# Fitting a minibinder around a loop tryptophan of an S4 domain protein

A tryptophan in a loop was the most distinctive residue of this site, a broad aromatic ring set among charged neighbours. It belongs to the target, an RNA-binding S4 domain-containing protein from Bacillota, and the binder facing it was a helical minibinder of 80 residues. All structures and binding outcomes described here were computed, and none was measured.

Target sequence: MDRRELLDRTAQDAEERLLLSRVWDKREQCRQRNIPAATDFLSPQEQAAAQRLLNALGMREGYAFSGGYEGAERRRLVFLPDWKDAPDEQEFTAVEARCRSRSSLTHRDFLGSLMALGLTRGKIGDILLTEGGCQVIVEPSVAEHLVQSWDSAGRERLTVAALPSLTALAPQAPVFTEVRDTVASLRLDGVASAGFGVSRGKAAEAIQRGAVQVNHTVCLKPDKPVAAGDVITCRGWGRCVLGSVGSPTRKGRLPIIIQRYS

Starting binder sequence: MDFKEYLKKAGNDYKKGIGLVFVELQKRFLSGEISDEEIFEIFKEMFKYLKKEVNDKEVIKQFEKLAEQMILFMEEVKKQ

This is the structural model for those sequences.
Amino acid sequence: MDRRELLDRTAQDAEERLLLSRVWDKREQCRQRNIPAATDFLSPQEQAAAQRLLNALGMREGYAFSGGYEGAERRRLVFLPDWKDAPDEQEFTAVEARCRSRSSLTHRDFLGSLMALGLTRGKIGDILLTEGGCQVIVEPSVAEHLVQSWDSAGRERLTVAALPSLTALAPQAPVFTEVRDTVASLRLDGVASAGFGVSRGKAAEAIQRGAVQVNHTVCLKPDKPVAAGDVITCRGWGRCVLGSVGSPTRKGRLPIIIQRYS
Amino acid sequence: MDFKEYLKKAGNDYKKGIGLVFVELQKRFLSGEISDEEIFEIFKEMFKYLKKEVNDKEVIKQFEKLAEQMILFMEEVKKQ
């Protein structure tokens, strides 16, 4: 199957197709030069799309998603030659931005100020809020630019310095509540209904109109089977994760625990 | 080429042994005695050997650095 057919079959829309074309080009760059080649930082949705292409190519190894720390959400896809099995940690660094006093700035405030410096979203990894400001993951050349030029966000002045190592990052634990419920089966509509606290019909309608993603891929099928570990998001309702599935009750219903994120 | 003989020559100093291998690879590449495809296969086999038999992060890092440098060197030679 050629490049065009595979991209057309794998991509869900034109924007995703452009992304997958760039992923394909990086794979070929690595194959031709036999040295590592990496994409820009990808959102979780872009990573899911890239993974679908990698699966369609039959690739089980020779790549890694890396965002500079364990648990990073924004990650670069790094293709690896067969003489290397992991990206170098030194391809990332982080800067810390501090306000004069305790920070009330949001993620959006920091992102907006970074983009005002002329950076694209693909050059910016995770932005980790701290009590005094934030920490931002970037590649080393971007870090130098930020230390020199990034001096404000929102209405606050910033002091920016490179972190001595990525071990100095302080990612906050995600905040969620547990939702306990029982369902007749592990259908997407039933699990989303329980997790978001909406009727099953309302959940099915949202799924059918394309508002719901499973593991960051749009799903239009209310009866799609879901499993423990699946991430379910809906525009307007947020994010939940099917944390566990218990043994059937005497009535044959399945107890579930869902992590609903704030 | 048997890279293990060069590693053996260096005894327990694997970083030195890896250096000896890359010096020999460079020499044979310049003389036309070895192709870049043969060199890539040696890199693959050396990486496997170092991971399995040596399993030392600093030794593996040295190998990876020299492998990348050798590839860039070969690209530059081919341009001329």
């Amino acid at each position: 199957m050629d490049r065009r057919e595979l991209l057309d079959r794998t991509a869900q829309d034109a924007e995703e197709r452009l992304l997958l074309s760039r992923v394909w080009d990086k794979r070929e760059q690595c194959r031709q030069r036999n040295i590592p080649a990496a994409t820009d930082f990808l959102s979780p949705q872009e990573q899911a799309a890239a993974q679908r292409l990698l699966n369609a190519l039959g690739m089980r190894e020779g790549y890694a998603f890396s965002g500079g720390y364990e648990g990073a959400e924004r990650r670069r896809l790094v293709f690896l030659p067969d003489w290397k099995d992991a990206p170098d940690e030194q391809e990332f660094t982080a800067v810390e931005a501090r306000c004069r006093s305790r920070s009330s700035l949001t993620h959006r405030d920091f992102l907006g100020s970074l983009m005002a410096l002329g950076l694209t979203r693909g050059k910016i990894g995770d932005i980790l809020l701290t009590e005094g400001g934030c920490q931002v993951i970037v590649e080393p050349s971007v870090a130098e630019h930020l230390v020199q030029s990034w001096d404000s966000a929102g209405r606050e002045r910033l002091t920016v310095a490179a972190l001595p190592s990525l071990t100095a990052l302080a990612p906050q634990a995600p905040v969620f509540t547990e939702v306990r419920d029982t369902v007749a089966s592990l259908r997407l509509d039933g699990v989303a209904s329980a997790g978001f606290g909406v009727s099953r019909g309302k959940a099915a309608e949202a799924i059918q109109r394309g508002a719901v993603q499973v593991n960051h891929t749009v799903c239009l099928k209310p009866d799609k089977p879901v499993a423990a570990g699946d991430v379910i998001t809906c525009r307007g309702w947020g994010r939940c994760v099917l944390g566990s599935v218990g043994s059937p009750t005497r009535k044959g219903r399945l107890p579930i625990i869902i992590q609903r994120y704030s | 080429m048997d890279f293990k003989e060069y590693l053996k020559k260096a005894g327990n100093d694997y970083k030195k042994g890896i250096g000896l291998v890359f010096v020999e690879l460079q020499k044979r590449f310049l003389s036309g005695e070895i192709s870049d495809e043969e060199i890539f296969e040696i890199f693959k086999e050396m990486f496997k050997y170092l991971k399995k038999e040596v399993n030392d992060k600093e030794v593996i890092k040295q190998f990876e650095k020299l492998a990348e440098q050798m590839i860039l060197f070969m690209e530059e030679v081919k341009k001329q």

In the starting model, the binder's third and fourth helices surrounded the target's W83 with F43, F47, F63, E64, A67 and I71. Binder residues K44, F47, K51 and E64 met the target's nearby D82, K84 and D85. Along a second stretch of the target, the binder's F40 and I71 lay against N34, I71 also reached I35, and E75 paired with R33. Each variant made one swap in the running best, initially this starting design.

## E64K

E64K was predicted to diminish binding sharply. On the binder's fourth helix, E64 had rested against the target's W83 and K84 and formed a salt bridge with K84, while lying near the like charges of D85 and D88. Lysine might have suited those aspartates, but it would also replace the attraction to K84 with repulsion. The variant could not be placed reliably on the target, so that explanation is an inference.

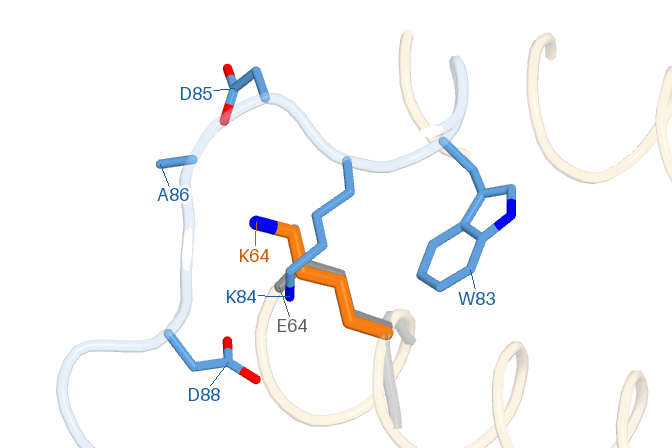
E64K laid onto the earlier design's pose, with the old side chain gray, the new one orange, and the target's W83, K84, D85, A86 and D88 blue. Throughout, dashed lines are the polar contacts of just the one model drawn; the text follows the consensus of the predictions, so the two can differ.

## E64I

Isoleucine at the same position was also predicted to be very harmful, and its binding geometry was left uncertain. An uncharged side chain avoids repulsion from the target's lysine and aspartates alike, but it cannot pair with K84. Whatever nonpolar surface it offered W83 apparently did not compensate.

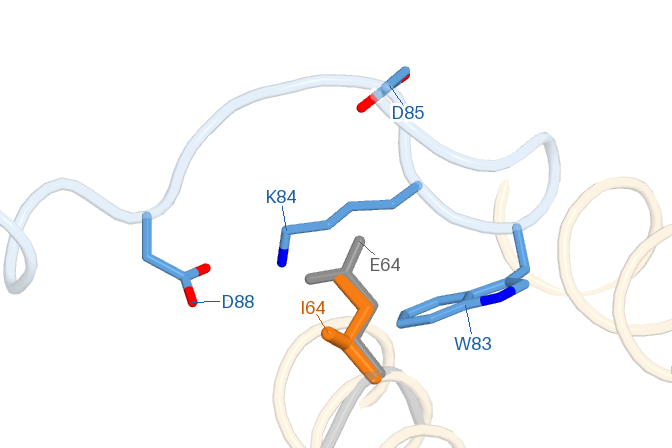
E64I laid onto the earlier design's pose, beside the target's W83, K84, D85 and D88.

## F43R

A large predicted loss of binding followed F43R, in the binder's third helix. The phenylalanine had lain against the target's W83, whereas the arginine variant found no dependable binding position. Arginine can stack on tryptophan, but here it probably brought a poorly solvated charge into a nonpolar cluster.

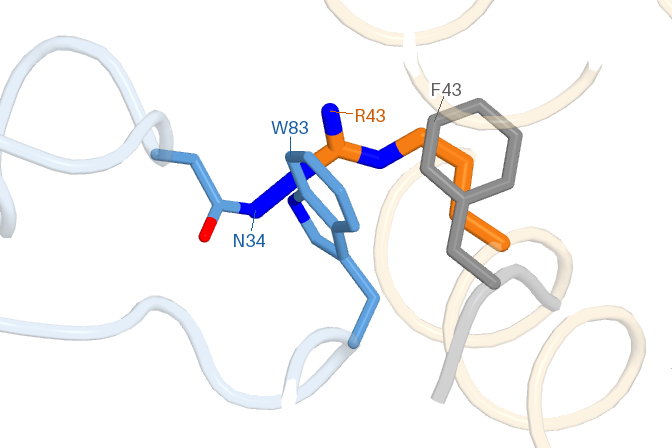
F43R with the target's N34 and W83.

## A67E

The swap A67E was predicted to diminish binding severely. The binder's alanine had touched the target's W83 from the fourth helix, with only a methyl group between backbone and ring. Glutamate likely added both bulk and charge where neither fitted, although no trustworthy complex emerged to confirm this.

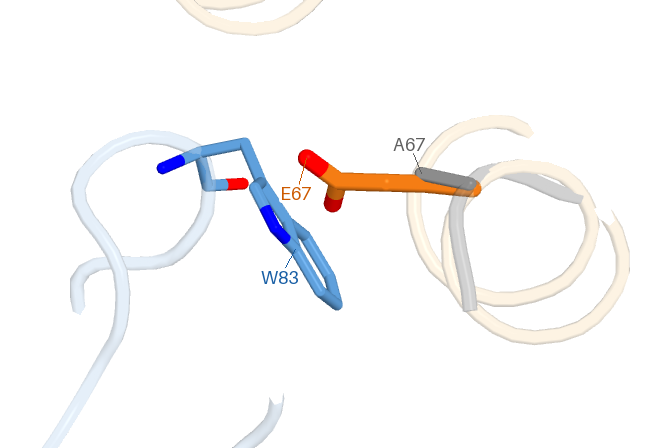
A67E laid onto the earlier design's pose, next to the target's W83.

## F63Y

F63Y added just a hydroxyl group, yet it was predicted to be highly harmful. The binder's F63 had been another fourth-helix contact for the target's W83, and with tyrosine the placement of the binder became uncertain. Perhaps the hydroxyl lacked room or a hydrogen-bonding partner, either at the interface or within the binder itself.

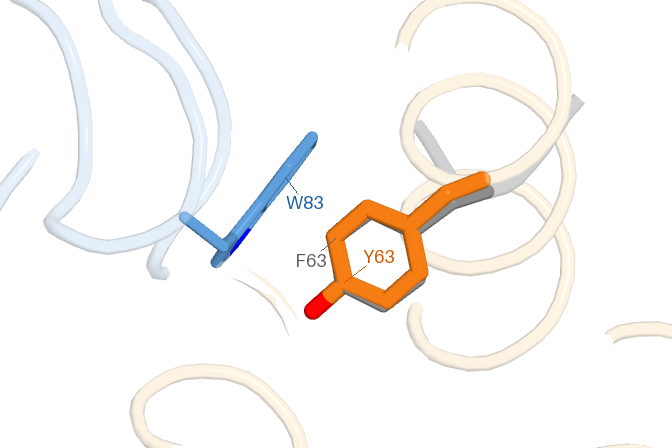
F63Y with the target's W83.

## F47I

With F47I, binding was predicted to diminish. From the binder's third helix, the phenylalanine had spanned the target's W83, K84 and D85, but the shorter, branched isoleucine reached only W83. Elsewhere, the binder's K51 settled against D85, and E64 gained a hydrogen bond to that residue's backbone. These gains seemingly could not replace a broad ring lying along the loop.

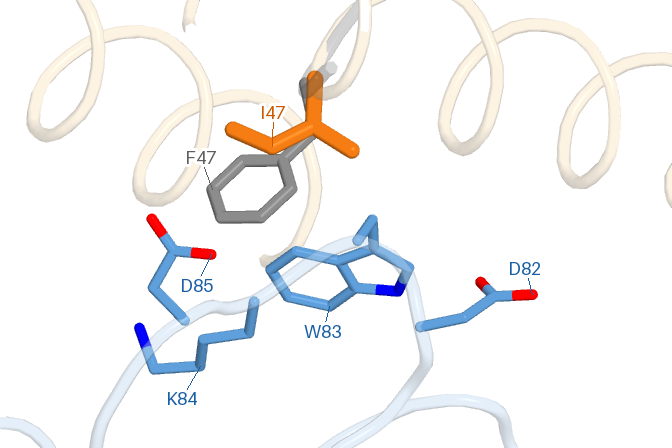
F47I with the target's D82, W83, K84 and D85.

## K44E

Reversing a third-helix charge with K44E was predicted to be harmless, though no help either. The binder's lysine had leaned on the target's D82 without a salt bridge, and glutamate kept that contact while bringing a like charge close. Charge therefore seemed to matter little here. The running best retained lysine.

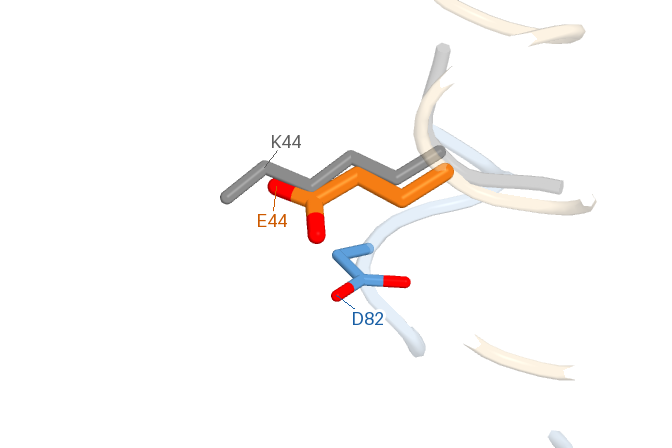
K44E with the target's D82.

## E68Y

E68Y was predicted to boost binding. The glutamate, on the binder's fourth helix, had only grazed the target's I35 and W83, while tyrosine made a real contact with I35. Its ring plausibly covered a nonpolar surface that a carboxylate was ill suited to use. This variant became the running best, and Y68 was carried forward.

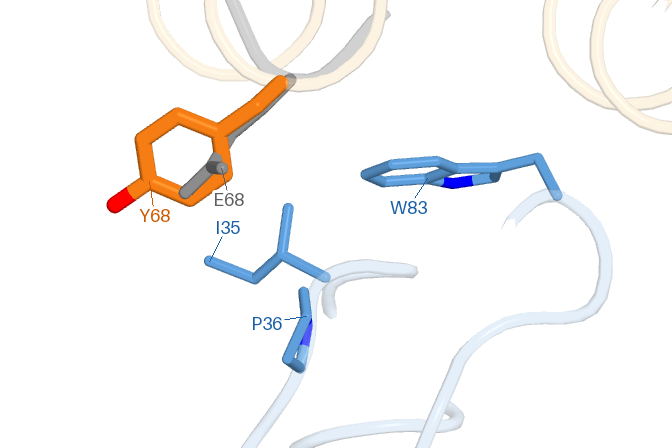
E68Y with the target's I35, P36 and W83.

## F47H

In the new running best, F47H was predicted to be harmful. Histidine stayed against the target's W83 and K84 and added a hydrogen bond to the backbone of D82, but it lost phenylalanine's contact with D85. The binder's K51 lay against D85, and E64 was no longer close to that like charge. Even with these apparent benefits, a smaller and more polar ring seemed a poorer cover for the loop.

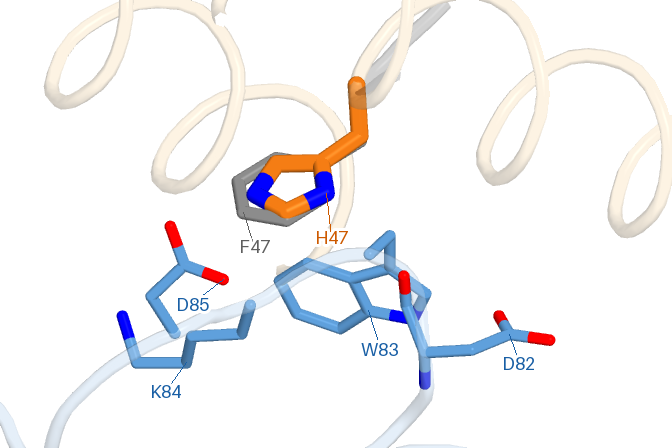
F47H with the target's D82, W83, K84 and D85.

## F47L

Leucine at position 47 was likewise predicted to diminish binding, even though it touched the target's W83, K84 and D85 just as phenylalanine had. The binder's K51 gained contact with D85, and Y68 with W83, while E64 traded its unfavorable approach to D85's charge for a hydrogen bond to its backbone. The contacts do not explain the loss. Together with isoleucine and histidine, leucine suggested that the size and flat, nonpolar face of phenylalanine mattered.

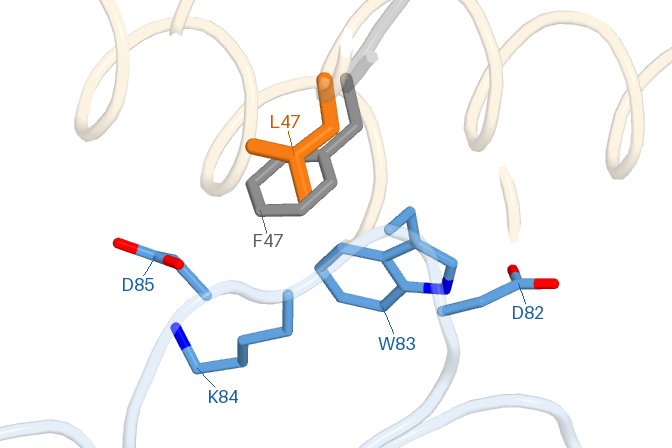
F47L with the target's D82, W83, K84 and D85.

## E64A

Trimming the binder's glutamate with E64A was predicted to be very harmful. Alanine still touched the target's W83 and escaped the like charges of D85 and D88, but the salt bridge to K84 was gone. Because this variant could be placed on the target, it gave more direct evidence that the bridge was worth more than the nearby repulsion cost.

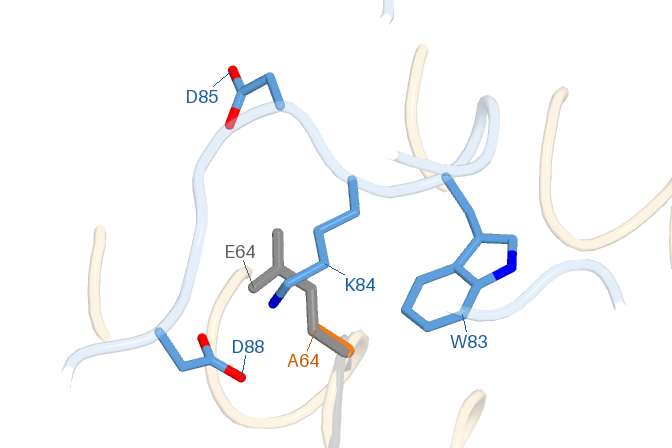
E64A with the target's W83, K84, D85 and D88.

## E64D

Even the conservative E64D was predicted to diminish binding greatly, and no reliable complex was obtained. Aspartate keeps the negative charge but is one methylene shorter, and it is less favorable in a helix. Taken together, the swaps at this position implied a need for both charge and reach, so that one side chain could lie along the target's W83 and still meet K84.

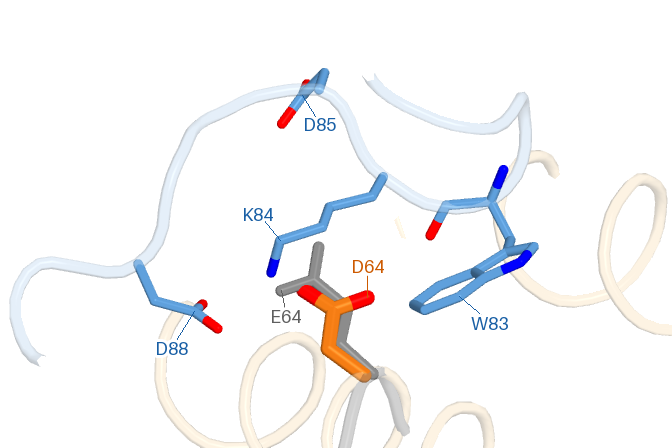
E64D laid onto the earlier design's pose, beside the target's W83, K84, D85 and D88.

## F43L

The swap F43L was predicted to be helpful. Leucine preserved the third helix's contact with the target's W83, and the binder's Y68 now rested against W83 as well. A smaller nonpolar residue may have let the cluster settle more snugly around the tryptophan. Given the arginine result, this position seemed to need hydrophobic character but not an aromatic ring. The variant, carrying L43 and Y68, became the running best.

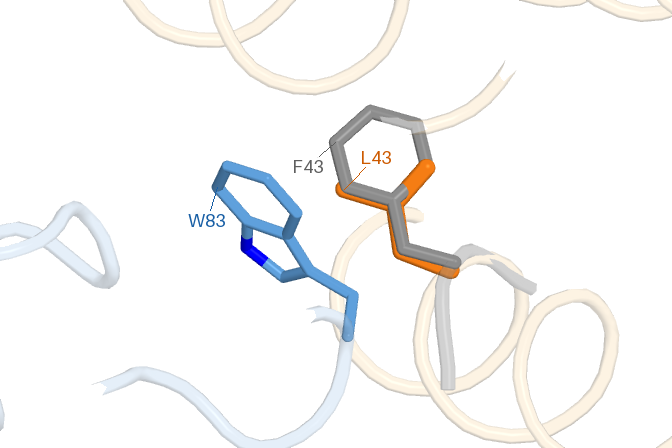
F43L with the target's W83.

## F47H alongside L43

Made in this background, F47H was predicted to diminish binding sharply. As before, histidine touched the target's W83 and K84, hydrogen-bonded to the backbone of D82 and gave up D85, which the binder's K51 lay against. The penalty was larger this time, and the contacts do not show why. Possibly the cluster depended more on F47 once its neighbour at position 43 was smaller.

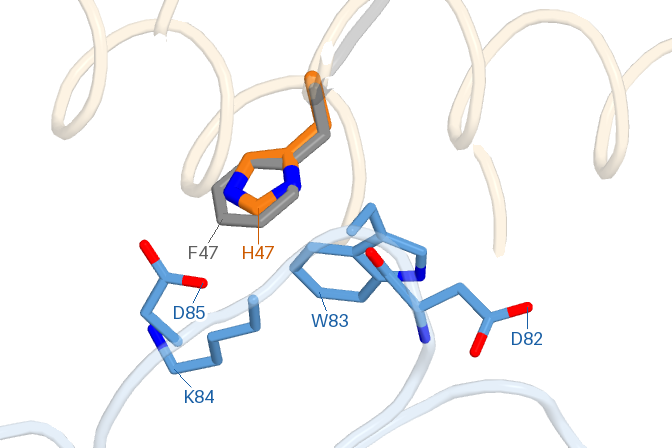
F47H in the L43 background, with the target's D82, W83, K84 and D85.

## I71S

I71S was predicted to be harmful. On the binder's fourth helix, isoleucine had linked the two target loops by touching N34, I35 and W83. Serine exchanged those contacts for a hydrogen bond to the backbone of N34, and the binder's E75 came to rest against R33. The small polar side chain probably left too much nonpolar surface uncovered for these gains to compensate.

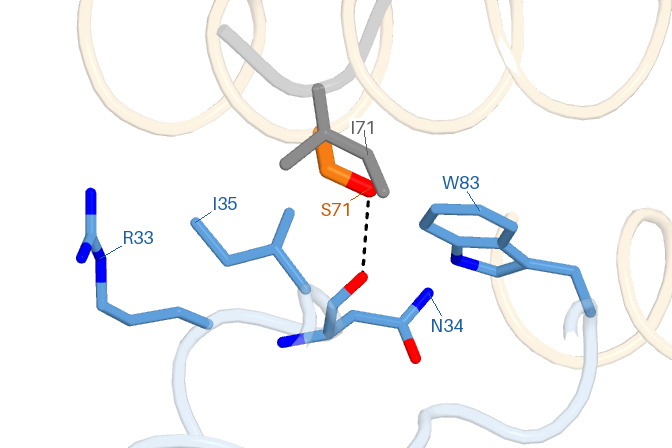
I71S with the target's R33, N34, I35 and W83.

## S31K

Predicted binding was essentially unchanged by S31K. Neither serine nor lysine at this position in the binder's second helix kept up any contact with the target, which fits the neutral result. The swap was not carried forward.

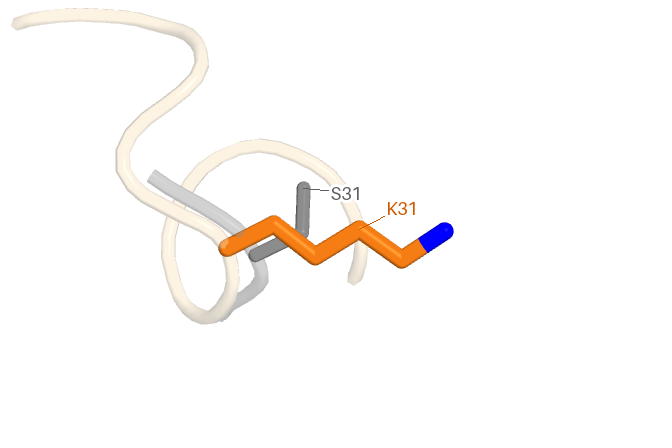
S31K, with no target residue near enough to be drawn.

## The final design

The best design overall combined E68Y and F43L, and it was predicted to bind far better than the start. Its interface was modelled with confidence, retaining the original contacts and adding Y68 against the target's I35 and W83.

Final binder sequence: MDFKEYLKKAGNDYKKGIGLVFVELQKRFLSGEISDEEIFEILKEMFKYLKKEVNDKEVIKQFEKLAYQMILFMEEVKKQ

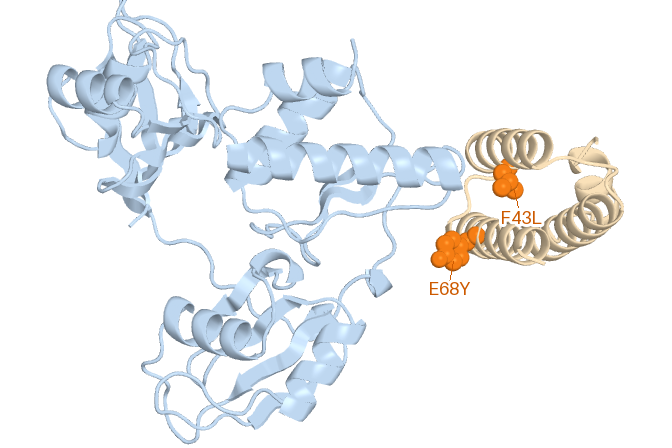
The whole final complex, with the target pale blue, the binder pale orange, and the changed side chains L43 and Y68 as orange spheres.

## What this target wants from a binder

The predictions favor a close-fitting, largely nonpolar enclosure for the target's W83. On the binder, that means leucine at 43, phenylalanine at 47 and 63, and a small alanine at 67. They also favor tyrosine at 68 and isoleucine at 71, which connect W83 to the neighbouring I35. Position 64 calls for glutamate, whose length and charge appear matched to the target's K84 despite the aspartates nearby.

The binder's K51 and E75 formed modelled salt bridges with the target's D85 and R33, and F40 touched N34, but none was swapped, so their importance remains untested. Positions 31 and 44 each tolerated a change in charge.

The predictions argue against charge at 43 or 67, a hydroxyl on the ring at 63, and replacing the glutamate at 64. They also disfavor shrinking 47 or 71, even in exchange for a hydrogen bond to the target's backbone.